# Side-chain swaps in a nanobody against a fungal cyclin-like protein

The surface this nanobody covers, on a cyclin-like protein from *Cantharellus anzutake*, combines a helical face bearing aromatic and acidic residues with a long, proline-rich loop and a shorter loop nearby. All structures and binding outcomes here are predictions, with no affinity measurements behind them.

Target sequence: MPANYPVRNLPSSLMPQDCHNIRLLRLVSLPVTYEMISYIAWISESIVCDGDYSLPTPEPPGSPEIPDLEDFITHVCTRSNVYTATLLCVVIYLNRLRARMPTLASAAPGTPHRLFIASLIVAAKYLNDCAPKNIHWMFCANNLFDLREINLMEKQMLFLLDFKLSFTEREALMDWAPLL

Starting nanobody: QVQLVESGGGVVQPGRSLRLSCAASGSIRGIRRTGWYRQAPGKQRELVASIDFPGINKNYADSVKGRFTISRDNSKNTMYLQMNSLKPEDTAVYYCYAVKARLTRYNTRLVTEYWGQGTQVTVSS

Co-folded model of the target and the binder:
Amino acid sequence: MPANYPVRNLPSSLMPQDCHNIRLLRLVSLPVTYEMISYIAWISESIVCDGDYSLPTPEPPGSPEIPDLEDFITHVCTRSNVYTATLLCVVIYLNRLRARMPTLASAAPGTPHRLFIASLIVAAKYLNDCAPKNIHWMFCANNLFDLREINLMEKQMLFLLDFKLSFTEREALMDWAPLL
Amino acid sequence: QVQLVESGGGVVQPGRSLRLSCAASGSIRGIRRTGWYRQAPGKQRELVASIDFPGINKNYADSVKGRFTISRDNSKNTMYLQMNSLKPEDTAVYYCYAVKARLTRYNTRLVTEYWGQGTQVTVSS
Repeated sequence: MPANYPVRNLPSSLMPQDCHNIRLLRLVSLPVTYEMISYIAWISESIVCDGDYSLPTPEPPGSPEIPDLEDFITHVCTRSNVYTATLLCVVIYLNRLRARMPTLASAAPGTPHRLFIASLIVAAKYLNDCAPKNIHWMFCANNLFDLREINLMEKQMLFLLDFKLSFTEREALMDWAPLL
Repeated sequence: QVQLVESGGGVVQPGRSLRLSCAASGSIRGIRRTGWYRQAPGKQRELVASIDFPGINKNYADSVKGRFTISRDNSKNTMYLQMNSLKPEDTAVYYCYAVKARLTRYNTRLVTEYWGQGTQVTVSS
């Protein structure tokens, strides 16, 4: 059988039936799971923080205006009704960034949230001809970012990915391994 | 908040194997690292093994490398320590621990530690 990769050009309704790796097909067929959300949160945190846990630092007085990352991801996925394949594509994009850009440790507040929403927008538009417009994504993100900011974040994400949005079965096997 | 229940301890002869389990329950959202410490009588508690949430990054104490294997089962919220080639020096109370972490808006980690009650492992000569 020729090697066909089920995630290369995934319309929301199609998976190659002759894919050699049944585990990838099963994963893409699941509904969005907490494990997927938690893994994406872990990747996003790893881009802005080193892997070691330091002593707790008290947050300054005042309101924390940025939601918890796992809660944010859950909220966006719920409001957008994101397909599992789209969310799994986000894993690949964020892992590429994590491998290339370990120097984001001094990033602005909310950078993990920005990386998630930007990668999700890029993934959705790559995989779906009928992907939502950016004002829809602003609403799904509970207006944490205004439309100008969302437009800029999408452009920045494309640039960070070198406009390379496709991926191989090998990449999927490697990057989705914690979920298989 | 987070409850950790160890199982699998006991008395074994040198060279044999044991498998410890640690089941997490309660408000488990945000757990980022889990692992095992042990404490022999009259000694300080020491790290044995740890594993991050995705299961990618594992750490082992030098004294157990090659003999012990840490793993986790995502579907059961359970972590395991496979202890092979046990030696009398491995005799200790083994404690499961978990670290909950969340990212502050300044990209620093706010960390809370949780500990199990411990399980006795005795390797008799």

Residues are numbered sequentially along each chain, not by an antibody scheme. Every swap is in the nanobody, and each trial is made from and compared with the best design so far.

## Trial 1

Asp52Asn in CDR2 with Leu103Ser in CDR3 is predicted to impair binding severely. The binder's Asp52 only grazes target Trp42, whereas Leu103 rests against target Glu45, Cys49 and Pro112. The variant has no reliable binding mode. A small, polar serine may leave that patch uncovered, though the lost charge at 52 could also matter.

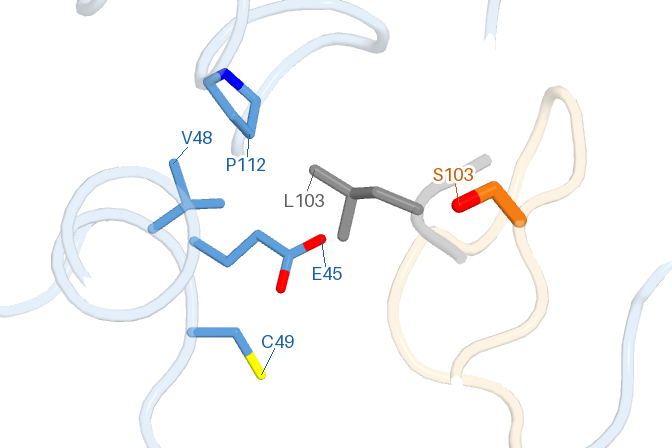
Leu103Ser near target Glu45, Val48, Cys49 and Pro112, with the old side chain gray, the new one orange and target residues blue. Dashes in these pictures mark polar contacts in a single prediction; a bond that most other predictions lack is treated as absent in the text.

## Trial 2

With Arg29Tyr in CDR1 and Tyr106Trp in CDR3, the design ranks far lower. Arg29 lies against target Tyr34, forms a salt bridge with Glu70 and hydrogen-bonds to Thr74, while Tyr106 meets target Pro60. The variant cannot be placed with confidence. Tyrosine cannot replace the salt bridge, and the larger tryptophan may also fit poorly.

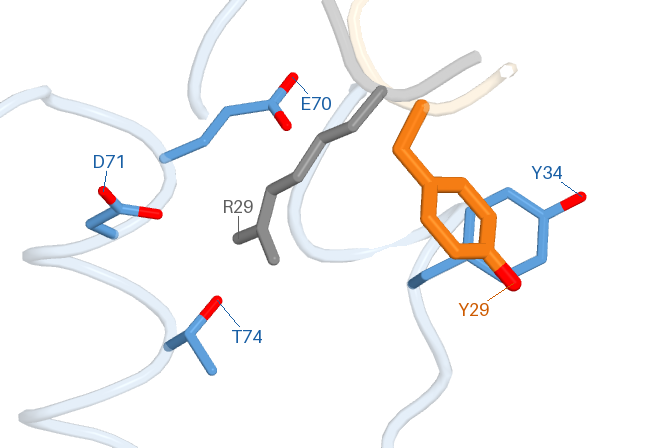
Arg29Tyr near target Tyr34, Glu70, Asp71 and Thr74.

## Trial 3

Ala101Thr and Arg109His, both in CDR3, make a poorer predicted binder. Thr101 loses alanine's contact with target Tyr53. His109 still meets target Cys49 and Tyr53 but lacks arginine's hydrogen bond to the Asp50 backbone, perhaps because it is shorter. Either loss could contribute.

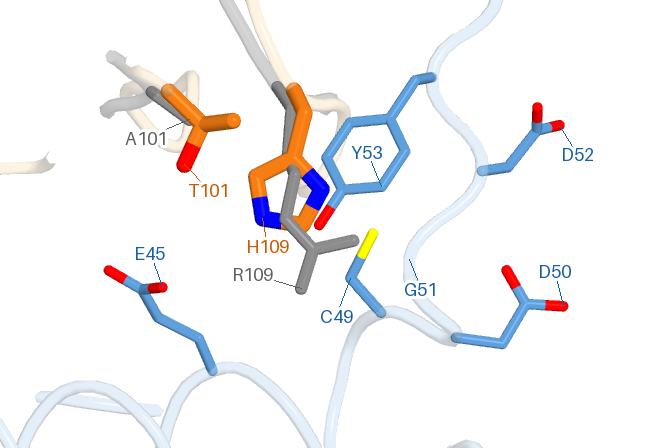
Arg109His and Ala101Thr near target Glu45, Cys49, Asp50 and Tyr53.

## Trial 4

Arg109Ala with Leu110Ile in CDR3 is expected to reduce affinity sharply, and no dependable pose emerges. Alanine removes the long side chain that reaches target Cys49, Asp50 and Tyr53. That seems more disruptive than reshaping the leucine beside target Pro56, but the swaps are not tested separately.

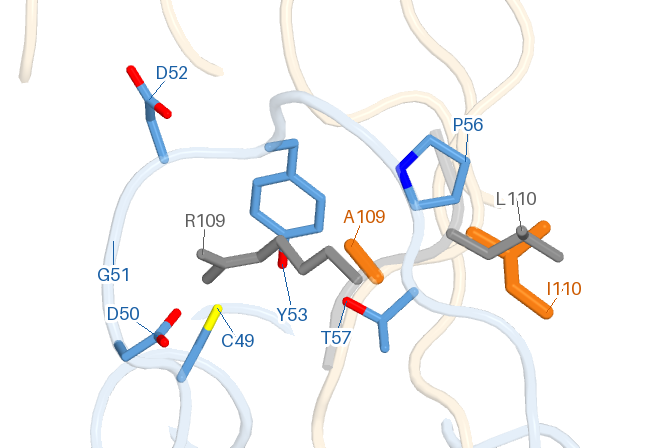
Arg109Ala and Leu110Ile near target Cys49, Asp50, Tyr53 and Pro56.

## Trial 5

Phe53Arg in CDR2 together with Ala101Ser in CDR3 ranks higher. Position 53 trades contact with target Ser38 for a salt bridge to Glu35, while Ser101 has no stable partner. Elsewhere, binder Arg109 gains a salt bridge to target Glu45, and binder Val111 leaves target Tyr53. Better charge pairing with the acidic helix may explain the gain, although neither swap is isolated. Both are carried forward.

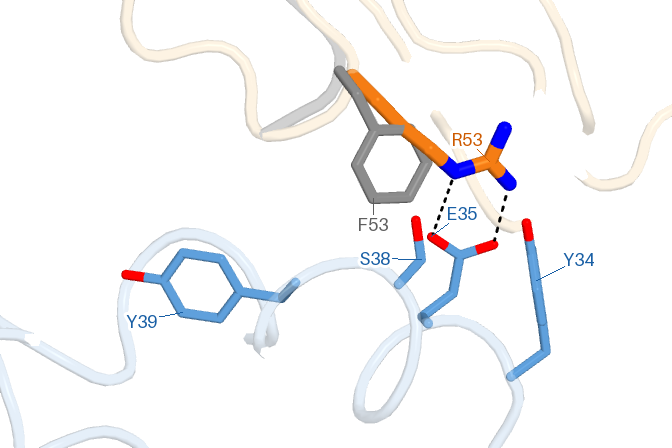
Phe53Arg near target Tyr34, Glu35, Ser38 and Tyr39.

## Trial 6

Arg105Tyr and Leu110Val in CDR3 leave predicted binding about the same. Arg105 touches target Pro64 and Ile66; tyrosine keeps Pro64 and exchanges Ile66 for Pro109. Leu110, now against target Glu59, becomes a valine that only brushes Pro56 and Thr57. Gains and losses may cancel, and neither swap is kept.

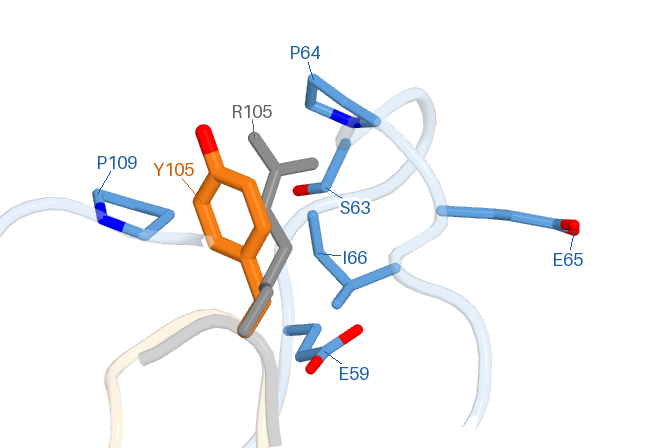
Arg105Tyr near target Pro64, Ile66 and Pro109.

## Trial 7

Arg53Ser in CDR2 with Leu110Thr in CDR3 is predicted to improve binding. Ser53 gives up the salt bridge to target Glu35 and only skims Trp42. Thr110 loses contact with target Glu59, as does binder Arg102. These losses do not explain the improvement, but they suggest that the Glu35 bridge is dispensable. Both swaps enter the best design so far.

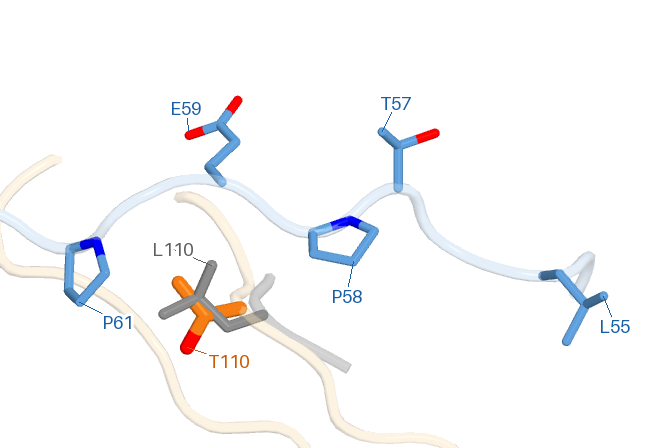
Leu110Thr near target Leu55, Thr57, Pro58 and Glu59.

## Trial 8

Ser50Thr and Pro54Ser in CDR2 yield a much poorer predicted binder, with no trustworthy pose. Ser50 has no persistent target contact, but Pro54 nestles against target Tyr39, Trp42 and Pro178. Proline rings sit well against aromatic faces and stiffen loops, so serine may sacrifice both fit and shape. An indirect effect of Thr50 remains possible.

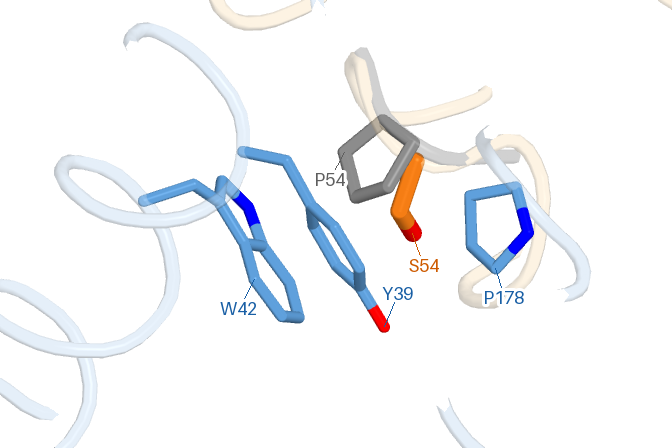
Pro54Ser, laid onto the earlier design's pose, near target Tyr39, Trp42 and Pro178.

## Trial 9

The CDR2 pair Pro54Met and Asn59Ala ranks far lower. Asn59 has no regular partner on the target, yet the variant's placement is again uncertain. Methionine is nonpolar, so the patch around target Trp42 may need proline's compact ring more than hydrophobicity alone. The accompanying swap leaves this unproven.

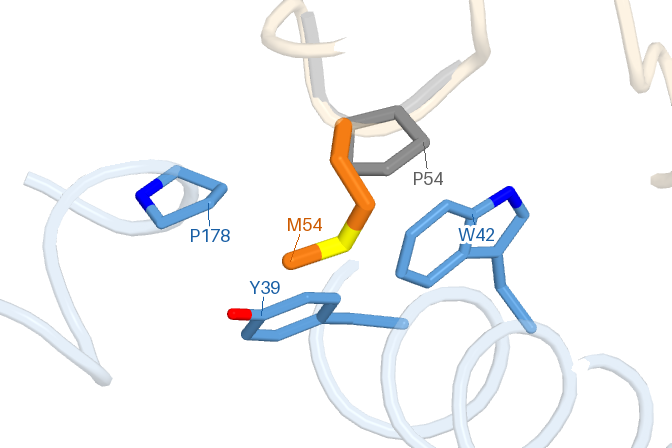
Pro54Met, laid onto the earlier design's pose, near target Tyr39, Trp42 and Pro178.

## Trial 10

Arg32Lys with Arg33Tyr in CDR1 is expected to reduce affinity greatly. Arg32 hydrogen-bonds to target Ser38 and forms salt bridges with Glu45 and Glu70, while Arg33 has no lasting contact. No convincing complex is found for the variant. Lysine keeps the charge but may not span these partners as arginine's broad guanidinium group does; Tyr33 could also disturb the loop.

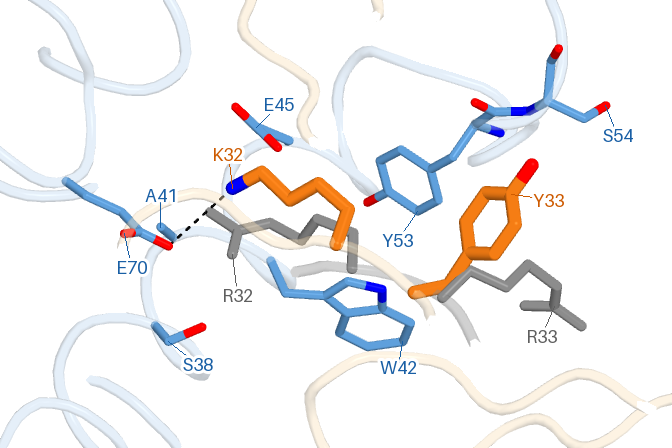
Arg32Lys and Arg33Tyr near target Ser38, Glu45, Tyr53 and Glu70.

## Trial 11

Arg105Tyr and Thr110Val in CDR3 give a better predicted binder. Arg105, here hydrogen-bonded to the backbone of target Ser63, gives way to a ring lying against Pro64, Ile66 and Pro109, and the binder's backbone at 105 hydrogen-bonds to that of target Gly110. Val110 regains contact with target Glu59. Binder Arg32, Val99 and Ser101 also meet target Tyr53, though Arg109 loses its bridge to Glu45.

Closer nonpolar contact with the target's loops may account for the gain, and both swaps are kept. This design differs from the trial 6 variant only at binder position 53, which suggests that serine suits this setting better than arginine.

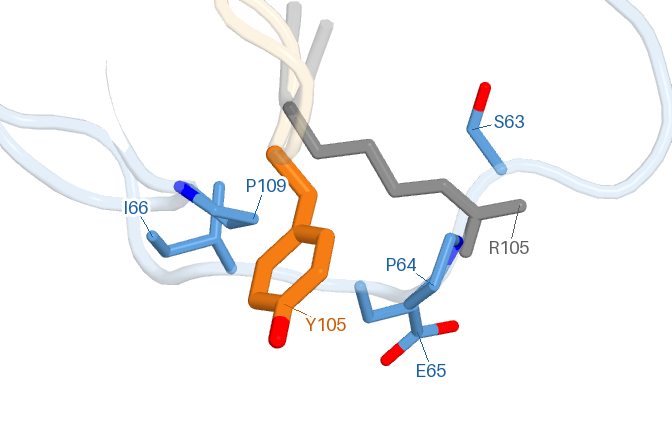
Arg105Tyr near target Ser63, Pro64, Ile66 and Pro109.

## Trial 12

Gly30Thr in CDR1 with Leu103Tyr in CDR3 is predicted to impair binding heavily, leaving no credible pose. The Gly30 backbone hydrogen-bonds to target Tyr34, and a branched side chain could disturb that geometry. Tyrosine may also be too bulky for leucine's place against target Glu45 and Cys49.

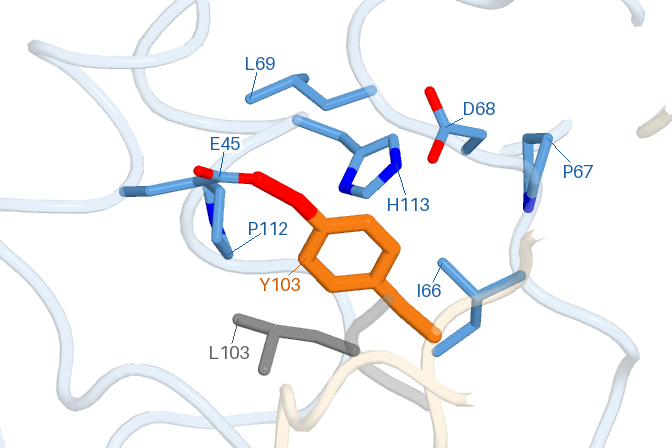
Leu103Tyr near target Glu45, Ile66, Leu69 and Pro112.

## Trial 13

After Ser101Ala and Tyr105Arg in CDR3, the ranking is essentially unchanged. Alanine touches target Tyr53 as serine does. Arg105 loses tyrosine's contacts with target Pro64, Pro109 and Gly110 but keeps Ile66 and forms a salt bridge with Glu65. Charge pairing may offset the lost ring contacts, so tyrosine does not appear essential. Ser101 and Tyr105 stay.

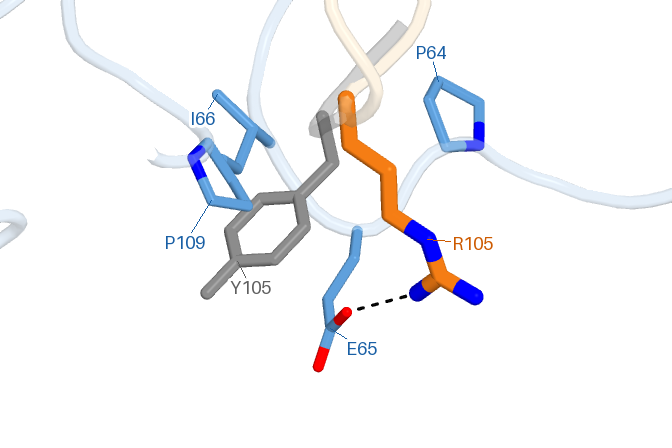
Tyr105Arg near target Pro64, Glu65, Ile66 and Pro109.

## Trial 14

Arg33Val in CDR1 and Asp52Lys in CDR2 produce a far poorer predicted binder. Arg33 now lies against target Tyr53, which valine hardly reaches. Lys52 loses aspartate's contact with target Trp42 and only grazes the target's own Asp52. Binder Gly30, Pro54 and Ile56 also lose contacts with target Tyr34, Pro178 and Trp42, respectively, suggesting that the shortened side chain or the reversed charge unsettles both loops.

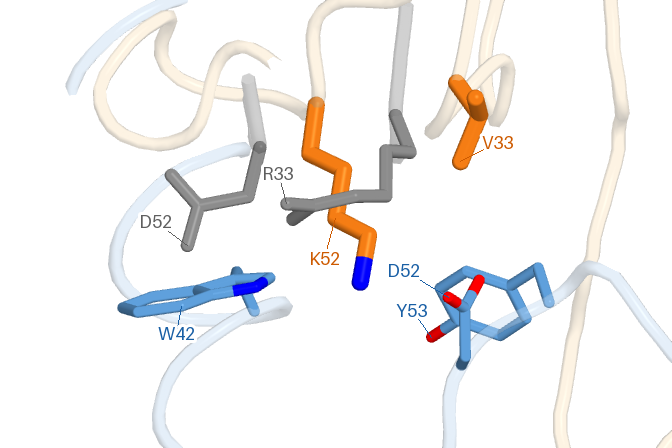
Asp52Lys and Arg33Val near target Trp42, Asp52 and Tyr53.

## Trial 15

Tyr105Met with Arg109Met in CDR3 ranks far lower and has no well-defined pose. Arg109 lies along target Cys49 and Tyr53, hydrogen-bonding to the former's backbone and to the latter. Methionine offers length without a side-chain donor, consistent with the setbacks accompanying histidine and alanine here. Losing the Tyr105 ring from target Pro64, Ile66 and Pro109 may add to the effect.

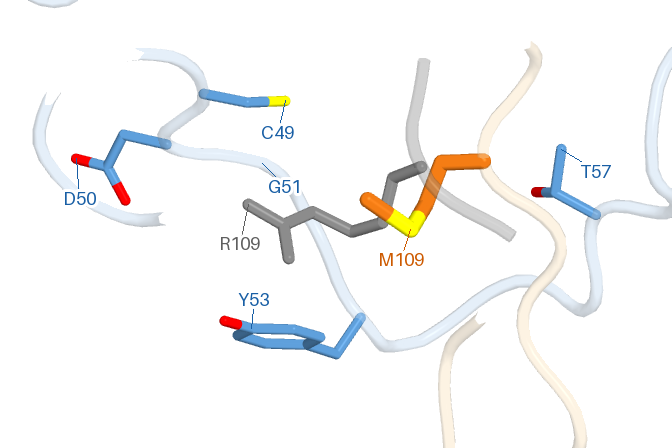
Arg109Met, laid onto the earlier design's pose, near target Cys49, Asp50 and Tyr53.

## The resulting design

The best design overall comes from trial 11 and carries Phe53Ser, Ala101Ser, Arg105Tyr and Leu110Val relative to the start. It ranks far higher than the starting nanobody, and its interface is predicted with confidence.

Final nanobody: QVQLVESGGGVVQPGRSLRLSCAASGSIRGIRRTGWYRQAPGKQRELVASIDSPGINKNYADSVKGRFTISRDNSKNTMYLQMNSLKPEDTAVYYCYAVKSRLTYYNTRVVTEYWGQGTQVTVSS

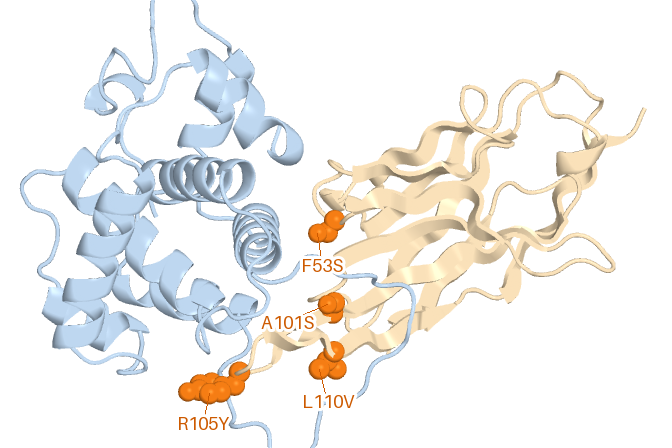
The whole final complex, with the target pale blue, the binder pale orange and side chains that differ from the start as orange spheres.

## What this target wants from a binder

The predictions favor arginine at binder positions 29, 32 and 109: Arg29 against target Tyr34 and Thr74, Arg32 between Glu45 and Glu70, and Arg109 hydrogen-bonded along the loop from Cys49 to Tyr53. They favor Pro54, flanked by Asp52 and Ile56, on the patch around target Trp42, and a medium-sized nonpolar Leu103 against Glu45 and Cys49. Gly30 supplies a backbone hydrogen bond to target Tyr34, and Arg33 helps cover Tyr53.

There is more freedom elsewhere in the binder. Small residues suit 53 and 101, valine serves at 110, and 105 accepts tyrosine or arginine against the proline-rich loop.

The predictions argue against replacing the arginines at 29, 32, 33 or 109, even with lysine at 32, and against giving up Gly30, Asp52, Pro54 or Leu103. Because every trial pairs its swaps, these preferences for individual positions remain inferences.